Side-chain substitutions in a minibinder against a Paraburkholderia PRC-barrel protein

The site on this PRC-barrel domain-containing protein from Paraburkholderia posed a problem of mixed chemistry. Its strands and loops placed nonpolar side chains beside charges of both signs, so a binder had to cover oily surface without leaving polar groups cut off from water and unpaired. All structures and binding outcomes described here were computed, and none was confirmed by experiment.

Target sequence: MRPLNHGNGSRIDESRGKTVGAIDRQMPAVMPTSTFAGVSVISVDGNDVGRVLEIMVDMRDGRIVYVVLAEGEFLGTCLTLRAIPWSALTLDIANECFRLDMSAQQIRDAPAFDGDNWPSMADAAWGQRMHKYYNRPPY

Starting binder, a helical protein of 92 residues: SERLRKEMKRGEIVVYQQLRHGAPADEIVRVMREMAEESVDPVEFLRYILEQIRKFIDYLREKGGDNSDLIRLLEEIYERLEEILEEAEREQ

This is the structural model for those sequences.
Amino acid sequence: MRPLNHGNGSRIDESRGKTVGAIDRQMPAVMPTSTFAGVSVISVDGNDVGRVLEIMVDMRDGRIVYVVLAEGEFLGTCLTLRAIPWSALTLDIANECFRLDMSAQQIRDAPAFDGDNWPSMADAAWGQRMHKYYNRPPY
Amino acid sequence: SERLRKEMKRGEIVVYQQLRHGAPADEIVRVMREMAEESVDPVEFLRYILEQIRKFIDYLREKGGDNSDLIRLLEEIYERLEEILEEAEREQ
Repeated sequence: MRPLNHGNGSRIDESRGKTVGAIDRQMPAVMPTSTFAGVSVISVDGNDVGRVLEIMVDMRDGRIVYVVLAEGEFLGTCLTLRAIPWSALTLDIANECFRLDMSAQQIRDAPAFDGDNWPSMADAAWGQRMHKYYNRPPY
Repeated sequence: SERLRKEMKRGEIVVYQQLRHGAPADEIVRVMREMAEESVDPVEFLRYILEQIRKFIDYLREKGGDNSDLIRLLEEIYERLEEILEEAEREQ
């Protein structure tokens, strides 16, 4: 029995061949990260679980490693932040969102932090815990 | 509309992000003006952003503590965005 959650590039453009907006606009292979600010992250059960606040890059090789997801109210008074490994996200250009193959409950239960207390994201043990939670190989 | 609501939330997050990055008022105002110009409803977009900034200023004043520099920055941003809103309202 094979799961239908692929995978095979279809989320980005191929299943319909043609997420009309994205195809019509000619998605570039290189994009500014500002394009992603405020973009929703959608759980596998279809819930908006937060929006992109930051894209974290490993400066040693220029690789994107995390998306920082913000959930809650305006201006950080009630914001809950989560670092999601980049490899766990799929960009859905047609719907202008990221998708995460986890339920909203699993995402709510994920490790979280607040705006005043960011983790040391270069720390290897912390990174291993994040990747393990999201079921992704260590970066 | 749902499109406008998405635009409003994006604007709010961008303001928060820019504040975290230490952006000056000029930069934050410039970015908000650009987003309003691209919005399906620039007037309602700007009204929403102004409302959120006012709420944050009120929160910081009620909270107390040493927030005077941040409040001053937010007040400058507010005043300048209010001028942009007035321009947008005249063009409607």

The binder's first helix supplied most of the initial contacts, while its third met the target loop spanning Leu75 to Thr77. Each candidate was made from the running best and compared with it. All substitutions were in the binder.

1. Lys6Asp, Tyr16Leu and Gln17Arg altered the first helix. Lys6 had grazed target Asn95, Tyr16 had rested on target Leu53, Gly76 and Leu79, and Gln17 had hydrogen-bonded to the Leu53 backbone. Predicted affinity rose sharply, and this candidate became the running best. Asp6 formed a salt bridge with target Arg51, while Leu16 settled among target Leu53, Phe74, Leu75 and Leu79. Arg17 kept the backbone bond and added a salt bridge to target Glu54. Better matching of both charge and nonpolar shape probably contributed, in unknown shares.

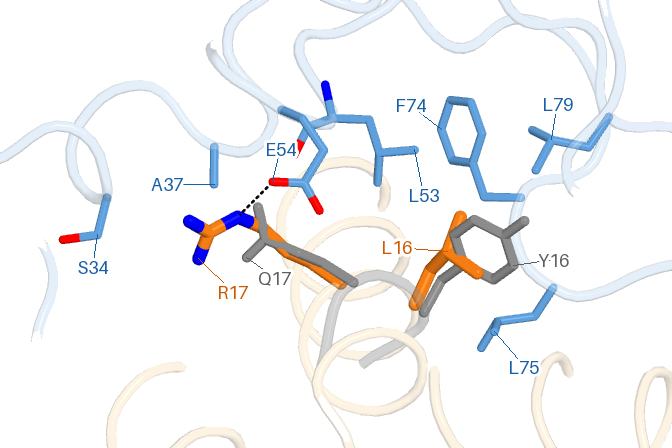
Tyr16Leu and Gln17Arg near target Leu53, Glu54, Phe74 and Leu79, with old side chains gray, new ones orange and target residues blue. Here and below, any dashes link polar atoms that lie close in one sampled model; the text goes by what most predictions agree on, which may be fewer bonds.

2. Asp6Tyr, Glu12Ser and Phe56Leu came next. Asp6 had paired with target Arg51, Glu12 had contacted target Phe74 and Leu75 and hydrogen-bonded to their backbone, and Phe56, in the third helix, had lain against Leu75. The combination was computed to be strongly unfavorable. Tyr6 bonded to the backbone of target Glu96, Ser12 retained only the Phe74 contact, and Leu56 still met Leu75. The lost charge pair and reduced loop coverage were both plausible causes.

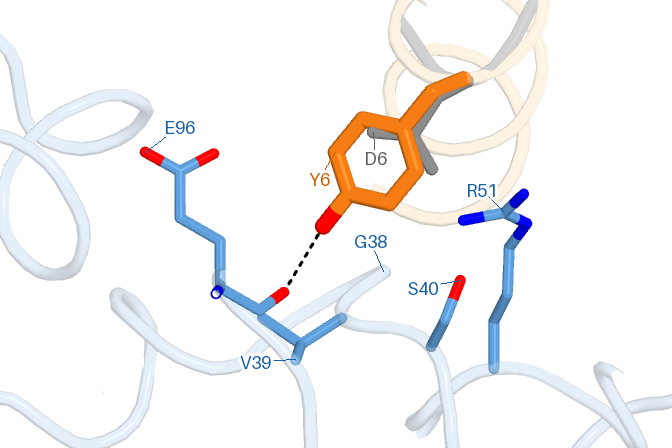
Asp6Tyr near target Arg51 and Glu96, with the old binder laid onto the new pose.

3. Glu12Phe, Ile13Gln and Phe56Gln were combined. Glu12 and Phe56 had both met target Leu75, and Ile13, in the first helix, had nestled against target Gly38, Arg51, Leu53 and Phe74. Computed binding went down steeply. No reliable pose emerged, so new contacts could not be assigned. Polar amides at two nonpolar contacts may have been costly, as may the bulky ring at position 12.

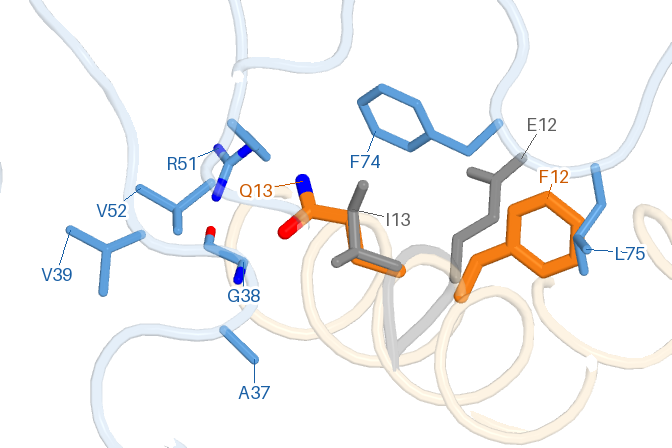
Ile13Gln and Glu12Phe near target Gly38, Arg51 and Phe74, with the variant laid onto the earlier design's pose.

4. Ile13Glu, Phe56Tyr and Tyr59Lys changed the same central isoleucine and two third-helix rings, which had touched target Leu75 and Thr77, respectively. The predicted effect was strongly negative. Again the binder could not be placed with confidence. Burying a carboxylate at position 13 was a likely penalty, though this candidate could not separate the three substitutions.

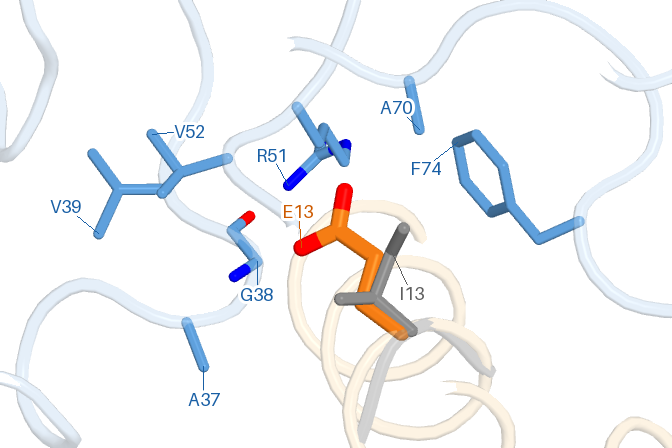
Ile13Glu near target Gly38, Arg51 and Phe74, with the variant laid onto the earlier design's pose.

5. Arg17Ser, Ile53Val and Tyr59Arg were made together. Arg17 had engaged target Leu53 and Glu54, the binder's Ile53 had brushed target Leu75, and Tyr59 had leaned on target Thr77. Predicted affinity fell. Ser17 scarcely reached either partner, Val53 remained marginal, and Arg59 lay against target Gly76 and Thr77. Serine was probably too short to preserve the contacts at position 17, although it was not tested alone.

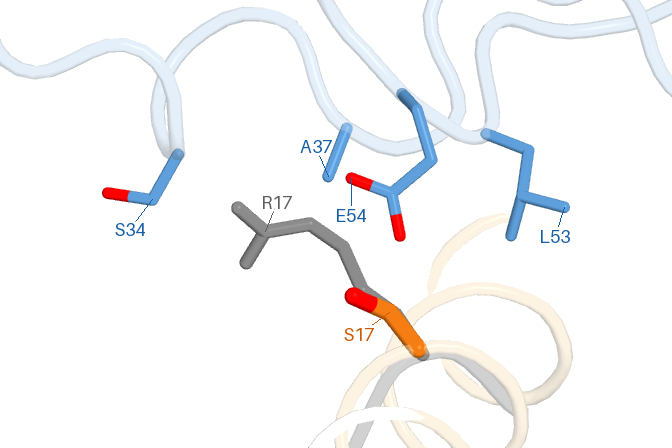
Arg17Ser near target Leu53 and Glu54.

6. Asp6Gln, Gln52Glu and Tyr59Trp replaced residues that had contacted target Arg51, Leu75 and Thr77, respectively. The set was predicted to be severely damaging. Gln6 hydrogen-bonded to target Ser40, third-helix Glu52 drew back from Leu75, and Trp59 covered target Gly76 and Thr77. As in candidate 2, the salt bridge to Arg51 disappeared, suggesting that a neutral hydrogen bond was a poor replacement, but the other substitutions may also have mattered.

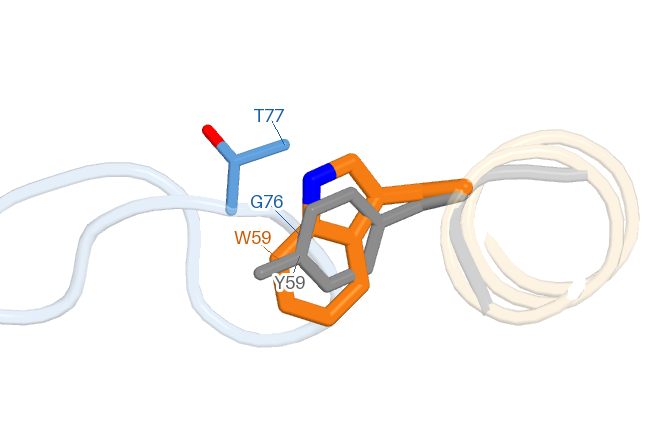
Tyr59Trp near target Gly76 and Thr77, with the old binder laid onto the new pose.

7. Glu2Ala, Ile13Val and Val29Ala shortened three side chains. Glu2 in the first helix and Val29 in the second had no persistent target contact, whereas Ile13 had touched target Gly38, Arg51, Leu53 and Phe74. Computed binding went up, and all three were carried into the running best. Val13 kept the same partners, and neither alanine engaged the target. The binder's Glu12 lost its Leu75 contact and its hydrogen bonds to the loop backbone. The contacts did not explain the gain.

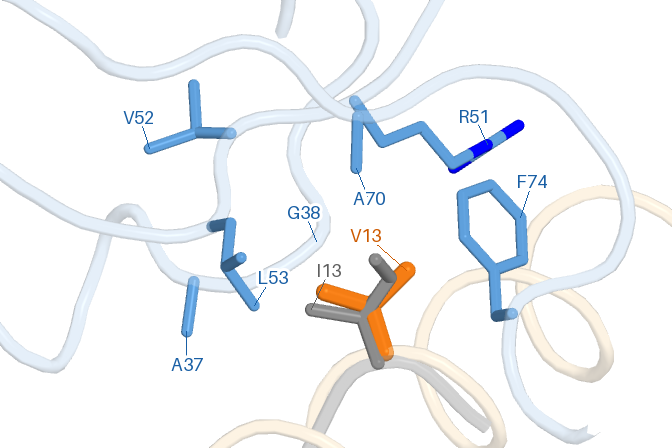
Ile13Val among target Gly38, Arg51, Leu53 and Phe74.

8. Lys9Arg, Glu12Asp and Phe56Ala followed. Lys9, in the first helix, had lain along target Arg51 and Phe74, Glu12 against Phe74, and Phe56 over target Leu75 and Gly76. Predicted affinity dropped by a wide margin. Asp12 still touched Phe74, but Arg9 and the binder's Val13 no longer did, and Ala56 reached only Leu75. Thinner coverage of this nonpolar loop was a likely reason.

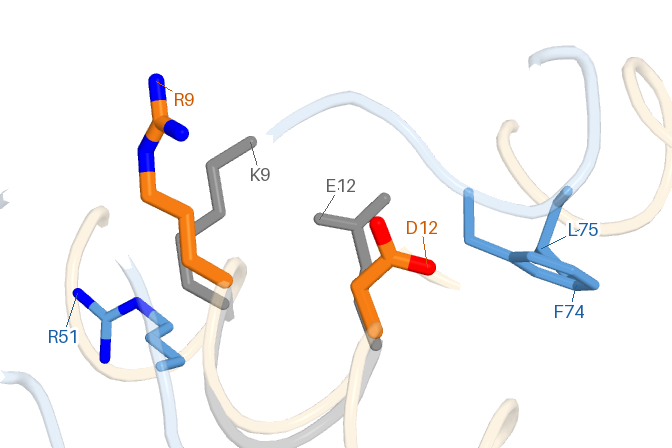
Lys9Arg and Glu12Asp near target Arg51, Phe74 and Leu75.

9. Tyr59Phe removed the hydroxyl from the ring resting on target Thr77. It was predicted to be tolerated, with little change, and was not carried forward. Phe59 made the same contact, so the hydroxyl apparently contributed little.

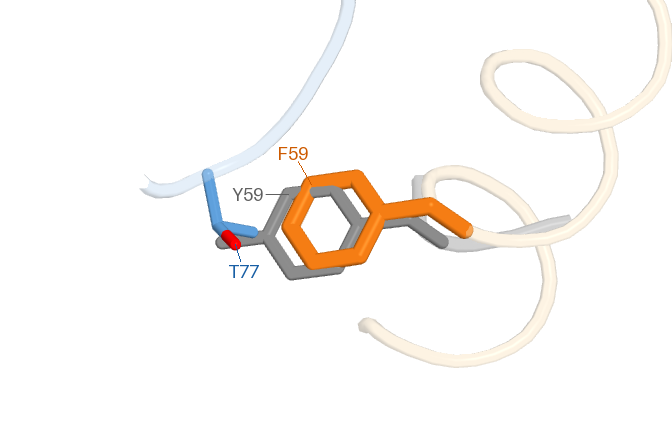
Tyr59Phe beside target Thr77.

10. Leu16Ile moved the branch point of a side chain that had packed against target Leu53 and Phe74. This was computed to be highly unfavorable. Ile16 exchanged both partners for target Leu75, and the binder's Arg20 lost its salt bridge to target Glu54. Since the two isomers are similarly nonpolar, shape was the probable cause: branching next to the backbone seemed to fit poorly here.

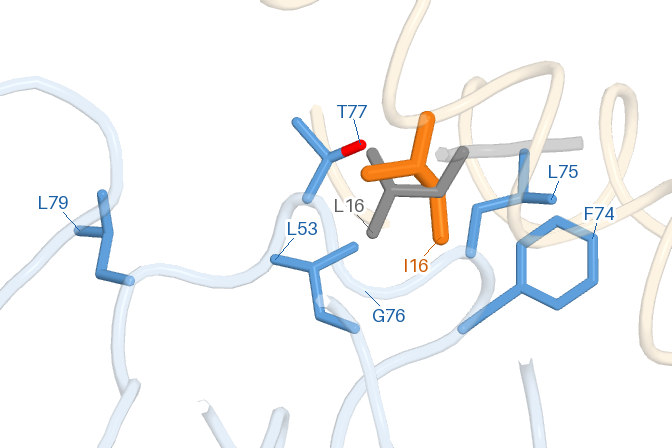
Leu16Ile near target Leu53, Phe74 and Leu75.

11. Leu16Lys put a charge at the same contact with target Leu53 and Phe74. The predicted effect was large and negative. No dependable pose was obtained, consistent with the cost of taking an ammonium group out of water into nonpolar surroundings.

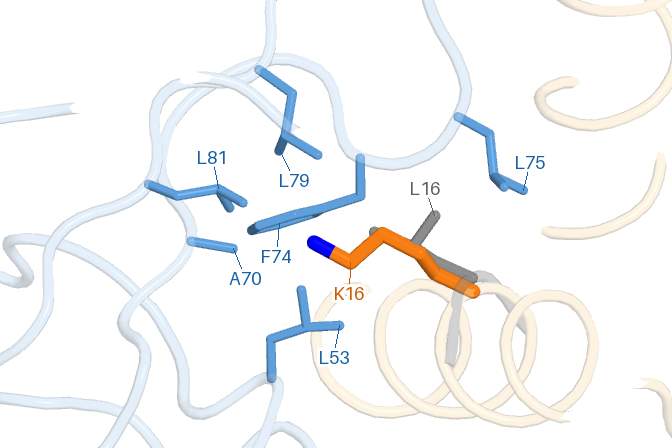
Leu16Lys near target Leu53, Phe74 and Leu79, with the variant laid onto the earlier design's pose.

12. Tyr59Lys, on its own, replaced the ring lying against target Thr77. It was predicted to be advantageous and joined the running best. Lys59 formed a salt bridge with target Glu73, which was apparently worth more than the ring's packing. The loss in candidate 4, which also carried this lysine, therefore probably came from its companions.

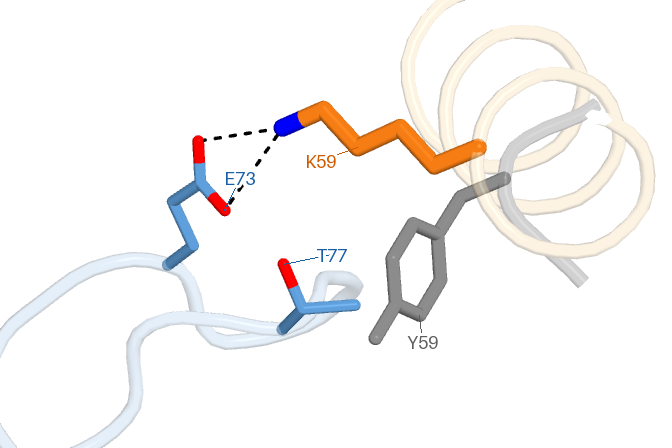
Tyr59Lys near target Glu73 and Thr77.

13. Leu16Lys, Arg17Asn and Phe56Tyr were applied together. Leu16 had touched target Leu53, Phe74 and Leu79, Arg17 had engaged target Leu53 and Glu54, and Phe56 had covered target Leu75 and Gly76. Computed binding went down substantially. Lys16 lost Leu79, Asn17 kept only the bond to the Leu53 backbone, and Tyr56 retained both partners. Given candidate 11, the lysine may have been enough to cause the decline.

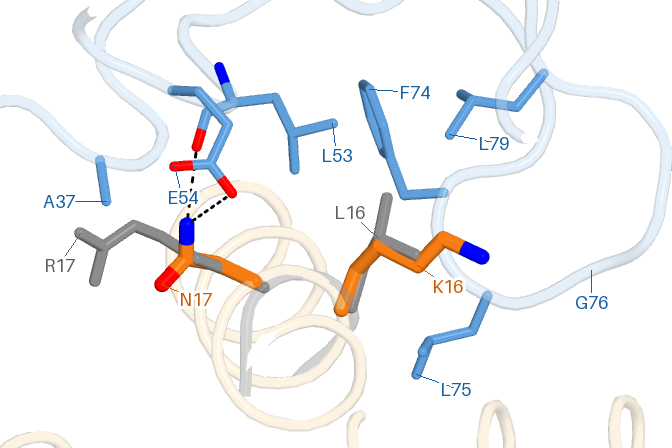
Leu16Lys and Arg17Asn near target Leu53, Glu54, Phe74 and Leu79.

14. Arg17His replaced the residue that had bonded to the backbone of target Leu53 and paired with target Glu54. Predicted affinity was essentially unchanged, and the running best kept arginine. His17 made neither polar interaction but packed against target Ala37 and Leu53. Meanwhile, the binder's Arg10 left the like-charged target Arg51 and bonded to the backbone of target Thr35 and Ala37. These gains may have offset the losses.

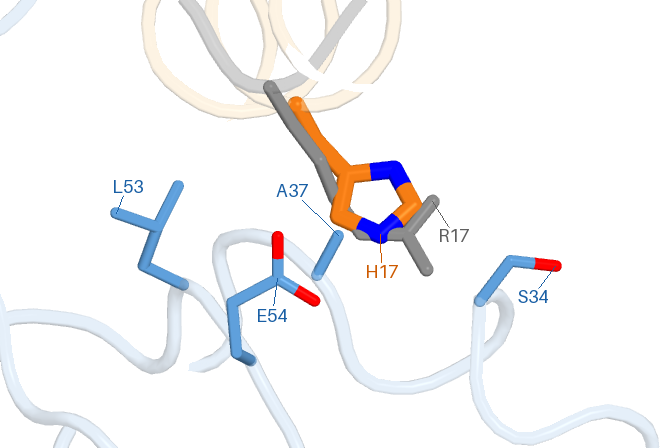
Arg17His near target Ala37, Leu53 and Glu54.

15. Glu12Gly removed a first-helix side chain that had rested on target Phe74. Predicted affinity fell. Gly12 made only glancing contact with the loop, the binder's Leu16 lost Phe74, and its Lys59 lost the salt bridge to target Glu73. The glutamate's carbon chain probably helped seat the loop, and glycine may also have weakened the helix.

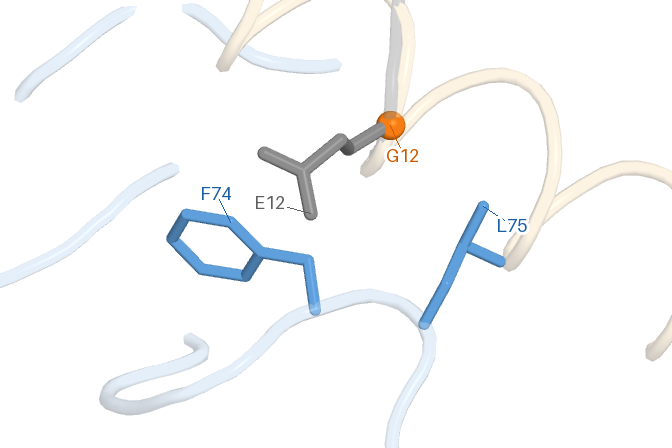
Glu12Gly near target Phe74 and Leu75.

16. Asp66Gly altered a binder loop residue with no lasting target contact. The predicted effect was neutral, and the substitution was not kept. Gly66 likewise stayed clear of the interface, which probably accounted for the result. The binder's Asp6 came near the like-charged target Glu96 without evident cost.

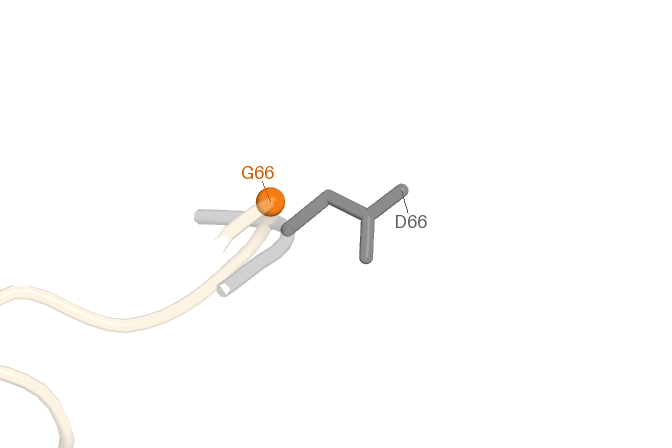
Asp66Gly, with no target residue close enough to be drawn.

Candidate 12 was the best design overall, with a confidently modelled interface and predicted binding far better than at the start. It carried Glu2Ala, Lys6Asp, Ile13Val, Tyr16Leu, Gln17Arg, Val29Ala and Tyr59Lys.

Final binder: SARLRDEMKRGEVVVLRQLRHGAPADEIARVMREMAEESVDPVEFLRYILEQIRKFIDKLREKGGDNSDLIRLLEEIYERLEEILEEAEREQ

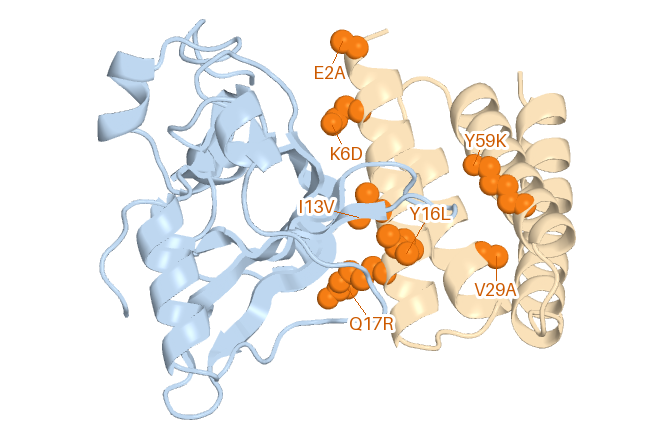
The whole final complex, with the target pale blue, the binder pale orange and side chains that differ from the start as orange spheres.

The predictions favored a closely fitted nonpolar center over target Leu53, Phe74, Leu75 and Leu79. In the binder, this meant leucine at position 16, a compact aliphatic residue such as valine at 13, and a side chain long enough to rest on Phe74 at 12. Phe56 covered target Leu75 and Gly76, though it was never varied alone. Around this center, the predictions favored complementary charges: binder Lys59 for target Glu73 and, less certainly, binder Asp6 for target Arg51. Binder position 17 accepted arginine or histidine, both of which packed against target Leu53. The clearest things to avoid were isoleucine or lysine at 16 and glycine at 12. Polar residues at 13, serine at 17 and loss of the acid at 6 were also disfavored, but only on evidence from combined substitutions.